# Editing a minibinder against a probable aminopeptidase

The target is a probable aminopeptidase from Bacteroidota, possibly one domain of it.

Target sequence: MVYHGADDNASGTAALLEIAEKLISKQDQLKRSVLFIAFGAEEQGLLGSKYFVENPLIPLSQIKLMINMDMVGRLNDKKHVYAGGAGTFTNGVDFMKNLGKSLGLNPIVHAGSVGGSDHVSFYKKNISVLGVHTGGHPQYHTPEDTLELINLEGEKLVCEYVFQTILNKASTPNNIEFINQD

Starting binder: RLFIVFNREFAALFFHPEDDDPDVILVAQGALAPSPPNREERRRRLREIFERLRAIFEAFLRRRRRQ

Here is the predicted structure of the unmutated complex.
């Protein structure tokens, strides 16, 4: 049984738009391009991300890191935020741990765990990935704990976590190298 | 520089700084829920996202003209 937030993609969309808006205010700091993308689900369960990597808007070799947000509106009282695939890019595990702590979050960072969402399609093309979410852990023994529709302050913290990741990776000259986690 | 893309599979907004070497950080929301909104509902949601991205893009262009 899968308890994806099947009816809950609104938090990821809101986060994407908020981050894009904030990035405009910081554009003078950027050394790398940033591509914001909202994937549609295709008929018959095809992922929009699979379509993208097969028909890319830009050469895939130019994409140094793909950051995927899914279910970011359900931060719990202990502020557990999950960051998967952090081992796929240079110093990613330590970076995500330290950044999350500095923002008052409780990051649960996995070097691997690249499956289950749109970033899988990119990892299969040897692109570094990061998946950020607040749910989908076995802690959801009851569906009510996922409600809850209202942790707006938690969502803002997670947005900041992702935004600061983007800002760091797009505004520093440090190389981002792909690291296989198989 | 900025440009946007909308098609049946995704809506995208691309920030490209004025530097000429385009290393890219791609930022995505995960797939829209696989729940069974019909095809028209999926397209409507994606169009709504596109219009909000477009609004962000147009605000950016107005700000650049004033500077």
């Amino acid at each position: 049984m899968v308890y994806h937030g099947a009816d809950d993609n609104a938090s990821g969309t809101a986060a994407l738009l908020e981050i894009a808006e904030k990035l405009i205010s910081k554009q003078d700091q950027l050394k790398r391009s940033v591509l914001f993308i909202a994937f549609g689900a295709e008929e018959q369960g095809l992922l929009g991300s699979k379509y993208f990597v097969e028909n890319p808007l830009i050469p895939l070799s130019q994409i140094k890191l793909m950051i995927n947000m899914d279910m970011v509106g359900r931060l719990n009282d202990k502020k557990h935020v999950y960051a998967g695939g952090a081992g796929t890019f240079t110093n990613g595990v330590d970076f995500m741990k330290n950044l999350g702590k500095s923002l008052g979050l409780n990051p649960i960072v996995h070097a691997g765990s690249v499956g289950g969402s749109d970033h899988v399609s990119f990892y299969k093309k040897n692109i570094s990935v990061l998946g950020v979410h607040t749910g989908g852990h076995p802690q959801y023994h009851t569906p009510e704990d996922t409600l809850e529709l209202i942790n707006l302050e938690g969502e803002k913290l997670v947005c900041e976590y992702v935004f600061q990741t983007i800002l760091n990776k797009a505004s520093t000259p440090n190389n981002i190298e792909f690291i296989n986690q198989d | 520089r900025l440009f946007i893309v909308f098609n049946r599979e995704f809506a995208a907004l691309f920030f490209h700084p004025e530097d000429d070497d385009p290393d890219v950080i791609l930022v995505a929301q995960g797939a829209l829920a696989p729940s069974p909104p019909n095809r028209e509902e999926r397209r409507r949601r994606l169009r709504e996202i596109f219009e909000r991205l477009r609004a962000i893009f147009e605000a950016f262009l107005r700000r650049r003209r004033r500077q």

Every structure and binding outcome here comes from computation, not experiment.

## Phe10Leu + Pro22Gln + Arg63Gln

What do a smaller strand residue and two new glutamines do? Predicted binding is far weaker than for the starting design, our first template. Binder Phe10, on the second strand, nestles among target Ile37, Phe39, Tyr51, Phe52 and Leu57. Leucine may underfill that hydrophobic patch, but the variant has no reliable pose to check.

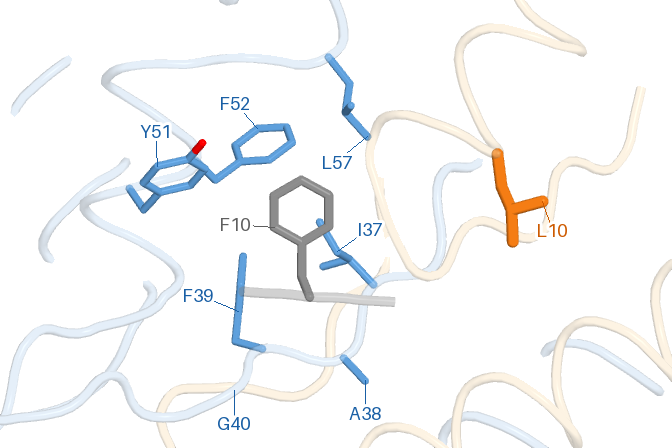
Phe10Leu overlaid on the template's pose, with the old side chain gray, the new orange, and target residues including Phe39, Tyr51 and Phe52 blue. Each close-up shows one of several predicted models, with close polar atoms joined by dashes; some don't hold up in repeat predictions, and the text doesn't count them.

## Glu9Asp + Arg42Leu + Phe60Leu

How does a shorter loop acid fare alongside two helix leucines? Predicted affinity is lower. Aspartate keeps the negative charge that binder Glu9 places near target Glu42, while the leucines replace side chains touching target Ala41, Ile24 and Gln27. An uncertain pose leaves the cause open.

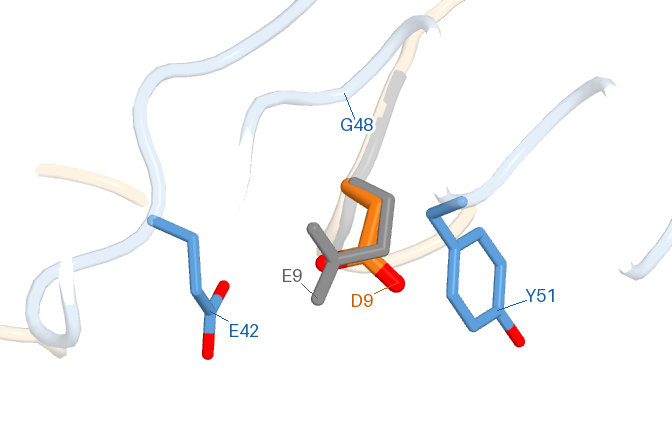
Glu9Asp beside target Glu42 and Tyr51.

## Glu9Tyr + Asp23Glu

What if one loop acid turns aromatic and another lengthens? Predicted binding is stronger, and this becomes the template. Binder Tyr9 rests against target Leu46 and Tyr51 and removes the like-charge pairing with target Glu42, the likelier source of the gain. Binder Glu23 simply preserves the salt bridge to target Arg32.

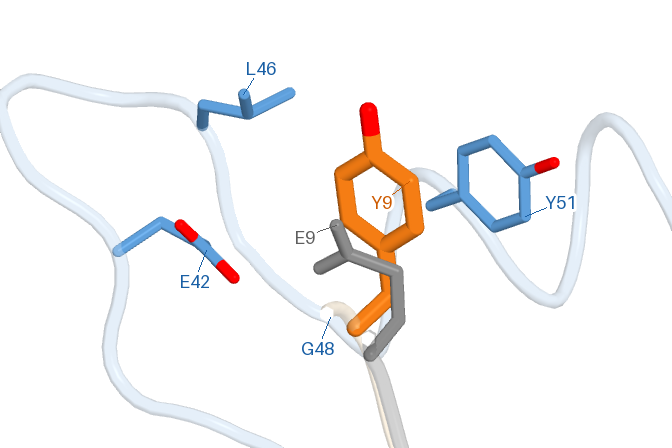
Glu9Tyr with target Glu42, Leu46 and Tyr51.

## Ala12Ile + Glu23Lys + Ile56Met

What follows from a charge reversal and two hydrophobic swaps? This is a far poorer predicted binder, with no dependable pose. Binder Glu23 lies against target Arg32 and Lys64, so lysine plausibly trades a salt bridge for repulsion, though the other edits may contribute.

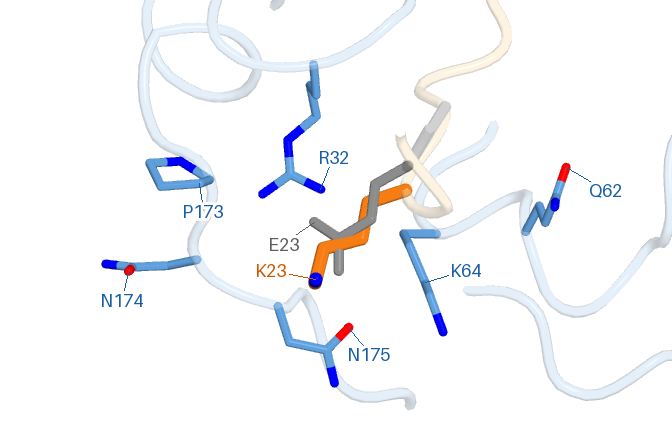
Glu23Lys near target Arg32 and Lys64.

## Tyr9Phe + Ala31Val + Pro36Phe

How do more hydrophobic loops perform? The combination is computed to be highly unfavorable. Binder residue 9 keeps target Tyr51 but loses Leu46 and its backbone hydrogen bond to Gly40. Binder Val31 bonds to target Phe39 instead of Asp118, and binder Phe36 finds no steady partner. No single edit is isolated.

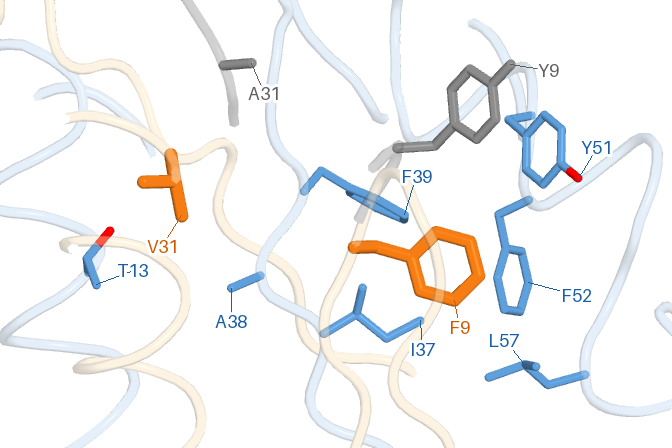
Tyr9Phe + Ala31Val near target Phe39 and Tyr51, with the template overlaid on the new pose.

## Val5Ile + Val27Glu + Phe50Gln

What happens when two hydrophobic positions turn polar and a valine grows? Predicted affinity is much lower, and the pose is unresolved. Binder Val27, on the third strand, and Phe50, on the helix, both touch target Leu16 and Phe36. Burying charged or polar groups there is probably costly.

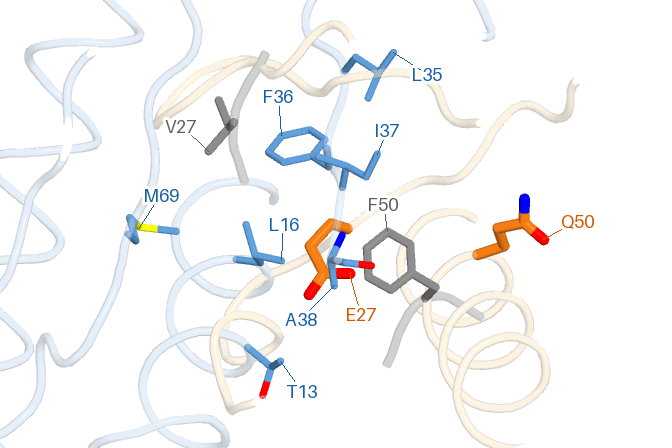
Val27Glu + Phe50Gln placed on the template's pose, near target Leu16 and Phe36.

## Phe14Ile + Pro17Glu + Val24Arg

Where do an isoleucine and two new charges lead? They are expected to reduce affinity sharply. Binder Val24 sits against target Ser33, Ile58 and Gln62, where arginine may not fit, and binder Phe14 covers target Leu35. Without a trustworthy pose, this remains conjecture.

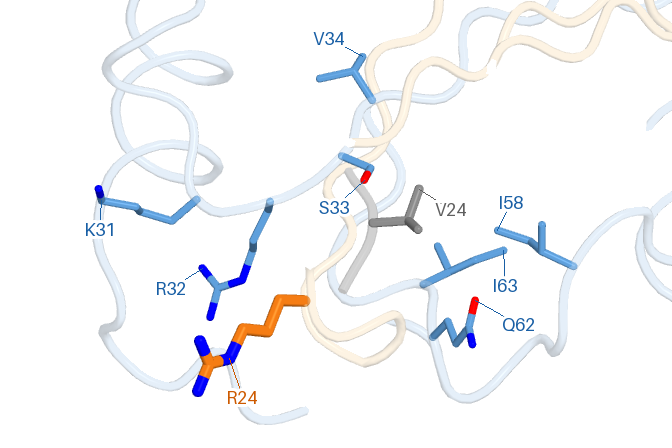
Val24Arg superimposed on the template's pose, among target Ser33, Ile58 and Gln62.

## Val5Arg + Ala28Ser + Ile56Thr

What about three more polar side chains? Predicted binding is weaker. Binder Ser28 adds a hydrogen bond to target Asn68, but neighboring Gln29 loses its backbone bond to target Phe39. Binder Arg5 still meets target Leu57, perhaps a poor match for a charged residue.

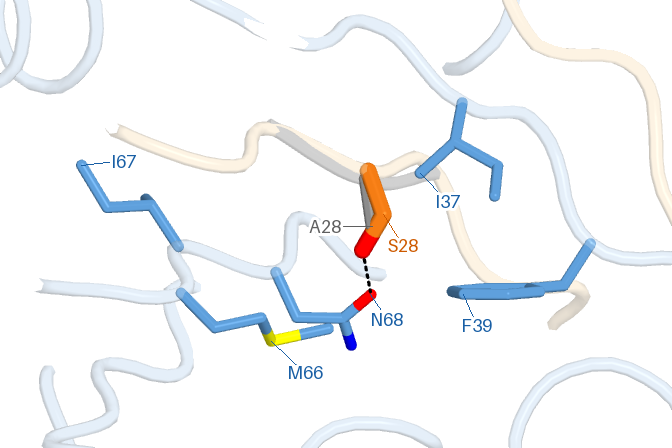
Ala28Ser with target Ile37, Phe39 and Asn68.

## Leu13Phe + Phe15Leu + Glu23Asp

Does it matter if two strand residues trade places and aspartate returns? The set is computed to be unfavorable. Both new strand side chains reach target Phe36, binder Val27 loses it, and the salt bridge to target Arg32 survives. These contacts do not clearly explain the decline.

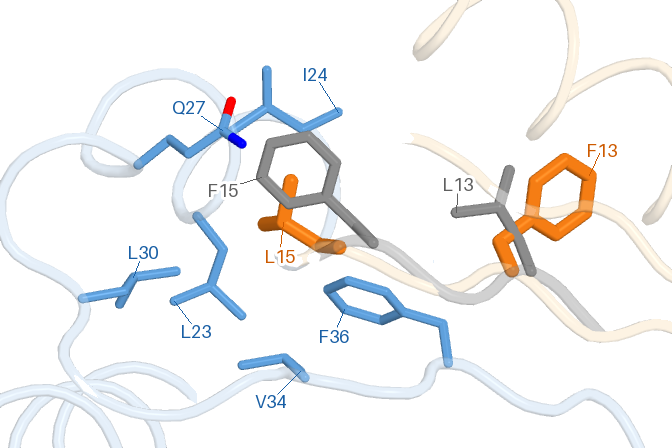
Leu13Phe + Phe15Leu around target Ile24, Leu30 and Phe36.

## Phe10Gly + Glu23Asp

What if the same aspartate accompanies a strand glycine? Predicted binding is far weaker. Binder Asp23 retains its contacts, while Gly10 abandons the patch around target Phe39, Tyr51 and Phe52. The missing ring is the likely cause, possibly compounded by glycine's flexibility.

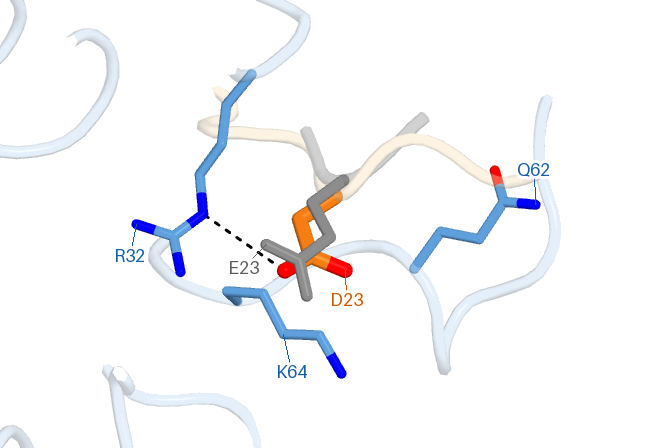
Glu23Asp beside target Arg32, Gln62 and Lys64.

## Phe10Tyr + Gln29Ala + Ala31Val

How does a ring hydroxyl combine with one trimmed and one enlarged side chain? Predicted affinity is higher, and all three edits carry forward. Binder Tyr10 keeps phenylalanine's partners. Binder Ala29 still fits against target Gly12, Thr13 and Leu16, perhaps making room for Val31, which now touches target Ala38 and bonds to Phe39's backbone.

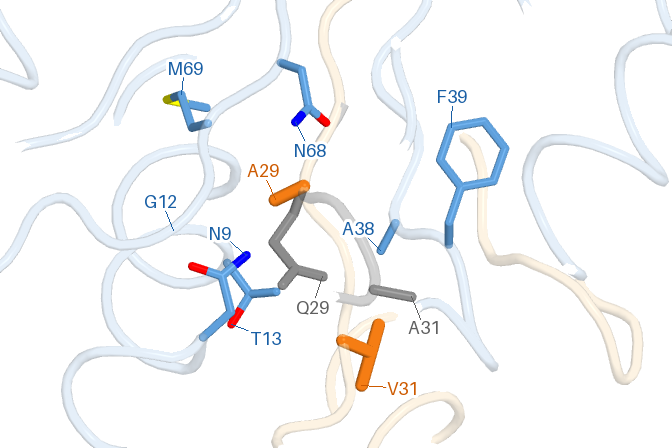
Gln29Ala + Ala31Val with target Thr13, Ala38 and Phe39.

## Phe15Leu + Gly30Arg + Leu32Pro

What do leucine, arginine and a loop proline bring? They give a better predicted binder, the next template. Binder Arg30, ending the third strand, forms salt bridges with target Asp8 and Asp70, which glycine cannot offer. Binder Pro32 settles against target Asn9 and Ala10, and binder Leu15 against target Leu23 and Phe36. Each could contribute.

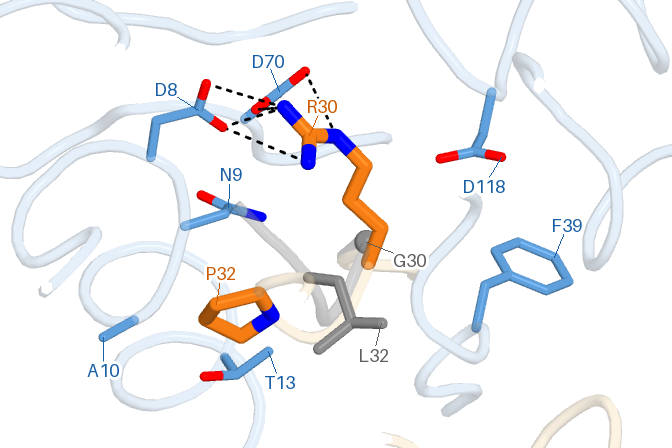
Gly30Arg + Leu32Pro near target Asp8, Asn9 and Asp70.

## Leu26Val + Ala28Ser

How do two modest edits in the third strand play out? Predicted affinity is about unchanged, so the template stays. Binder Val26 no longer reaches target Phe52, while Ser28 bonds to target Asn68. The loss and gain may cancel.

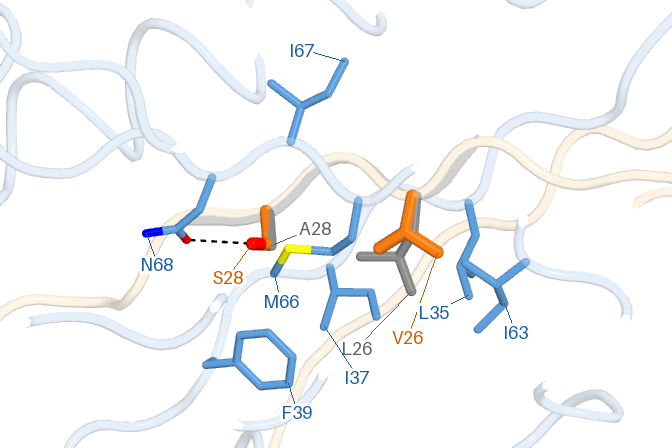
Leu26Val + Ala28Ser beside target Ile37, Met66 and Asn68.

## Ala28Ser + Leu53Phe

And if that serine is paired with a helix phenylalanine? The pair is expected to enhance affinity and joins the template. Binder Ser28 again bonds to target Asn68, while Phe53 extends its reach from target Leu17 to Leu16 and Phe36. Given serine's mixed results, fuller hydrophobic packing may be the larger factor.

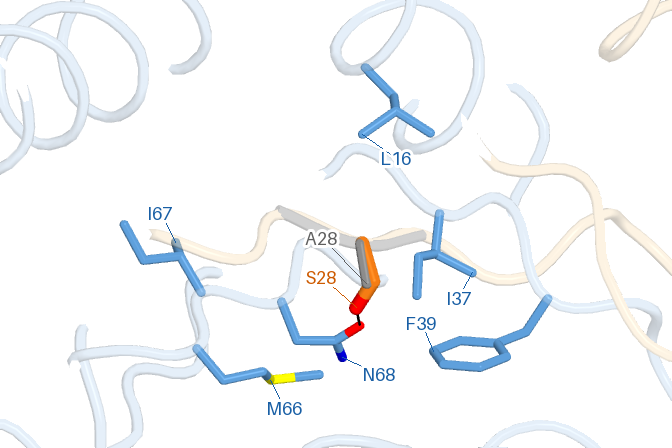
Ala28Ser among target Ile37, Phe39 and Asn68.

## Phe14Leu + His16Gln + Val27Ala

What comes of two smaller strand residues and a loop glutamine? Predicted binding holds about level, and the edits are not kept. Binder Leu14 retains target Ser33 and Leu35, and Gln16 also touches that serine. Binder Ala27 loses target Leu16 and Ile166 but keeps its backbone bonds, which may suffice.

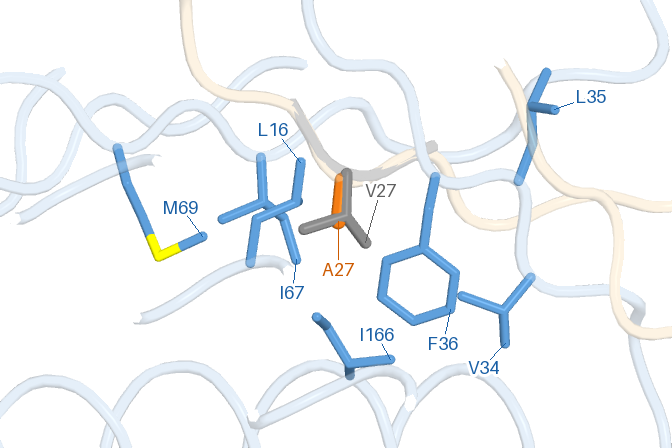
Val27Ala with target Leu16, Phe36 and Ile166.

## Ile25Phe + Ser28Tyr

How does the third strand take two aromatic rings? This is a poorer predicted binder. Both rings add contacts, and binder Tyr28 bonds to target Ser49 and Asp118. However, binder Tyr10 loses target Tyr51, Phe52 and Leu57, suggesting that the new bulk displaces an existing anchor.

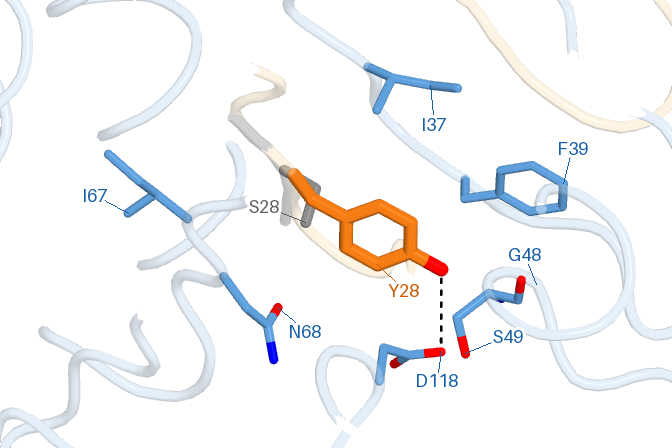
Ser28Tyr near target Phe39, Ser49 and Asp118.

## Phe14Leu + Ala59Arg

What does the strand leucine do alongside a helix arginine? The pair is computed to be roughly neutral, leaving the template in place. Binder Leu14 keeps phenylalanine's partners and Arg59 leans on target Ile24, while binder Val24 loses some packing.

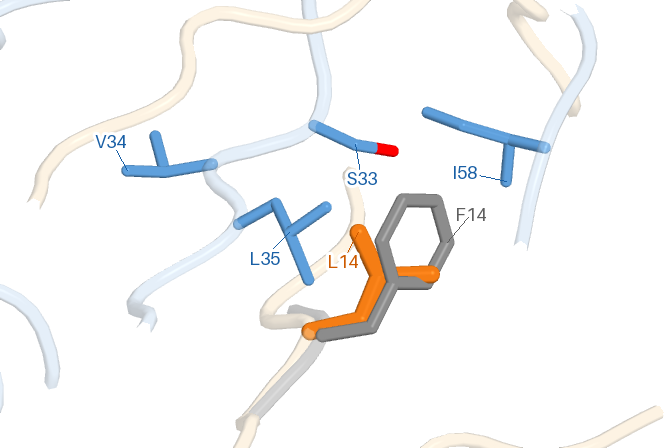
Phe14Leu beside target Ser33 and Leu35.

## Ala11Val + Val27Phe + Ile56Phe

What if three hydrophobic side chains all grow? Predicted affinity is much lower. Binder Phe27 reaches additional target residues, including Ile19, Met69 and Val162, and binder Phe56 adds target Leu17. Crowding is possible, but the contacts alone do not explain the drop.

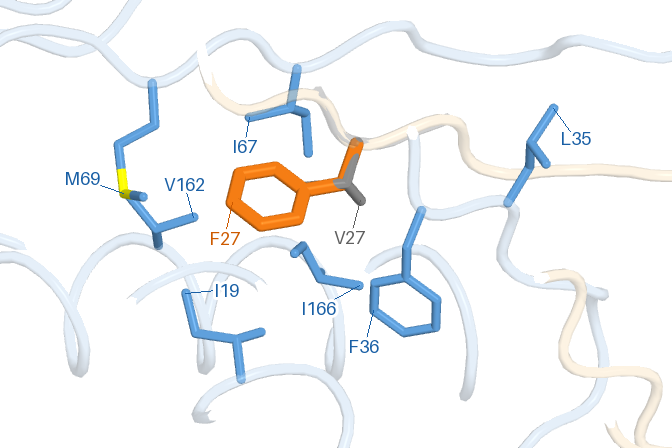
Val27Phe among target Ile19, Met69, Val162 and Ile166.

## What this target wants from a binder

The best design is the template reached with Ala28Ser + Leu53Phe, whose predicted binding is far stronger than the starting binder's. It carries Glu9Tyr + Phe10Tyr + Phe15Leu + Asp23Glu + Ala28Ser + Gln29Ala + Gly30Arg + Ala31Val + Leu32Pro + Leu53Phe.

Final binder: RLFIVFNRYYAALFLHPEDDDPEVILVSARVPAPSPPNREERRRRLREIFERFRAIFEAFLRRRRRQ

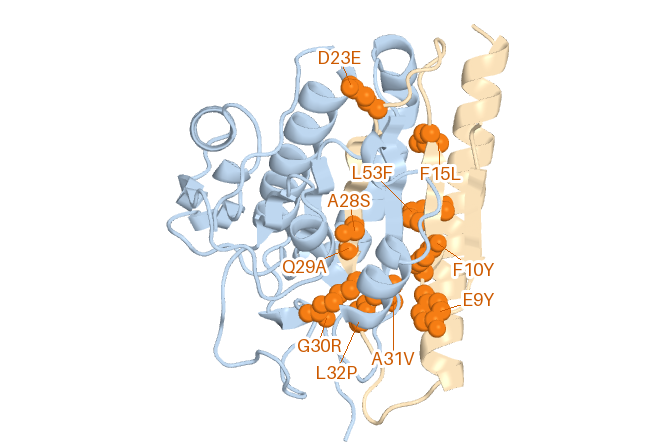
The final complex, with the target pale blue, the binder pale orange and the changed side chains as orange spheres.

The predictions favor a binder whose second and third strands pair with the target's backbone. On that framework, they favor an aromatic ring at binder position 10, moderately sized hydrophobic residues at 24 to 27, and small ones at 28 and 29. Tyrosine at binder position 9 and phenylalanine at 53 appear to suit target Tyr51 and the patch around target Leu16, respectively.

Charge is favored where it has a partner: an acid at binder position 23 for target Arg32, and arginine at 30 for target Asp8 and Asp70.

The predictions disfavor variants with an acid at binder position 9, no ring at 10, a positive charge at 23 or 24, glutamate at 27, or large rings at 27 or 28. Because the edits come in groups, each of these preferences is an inference.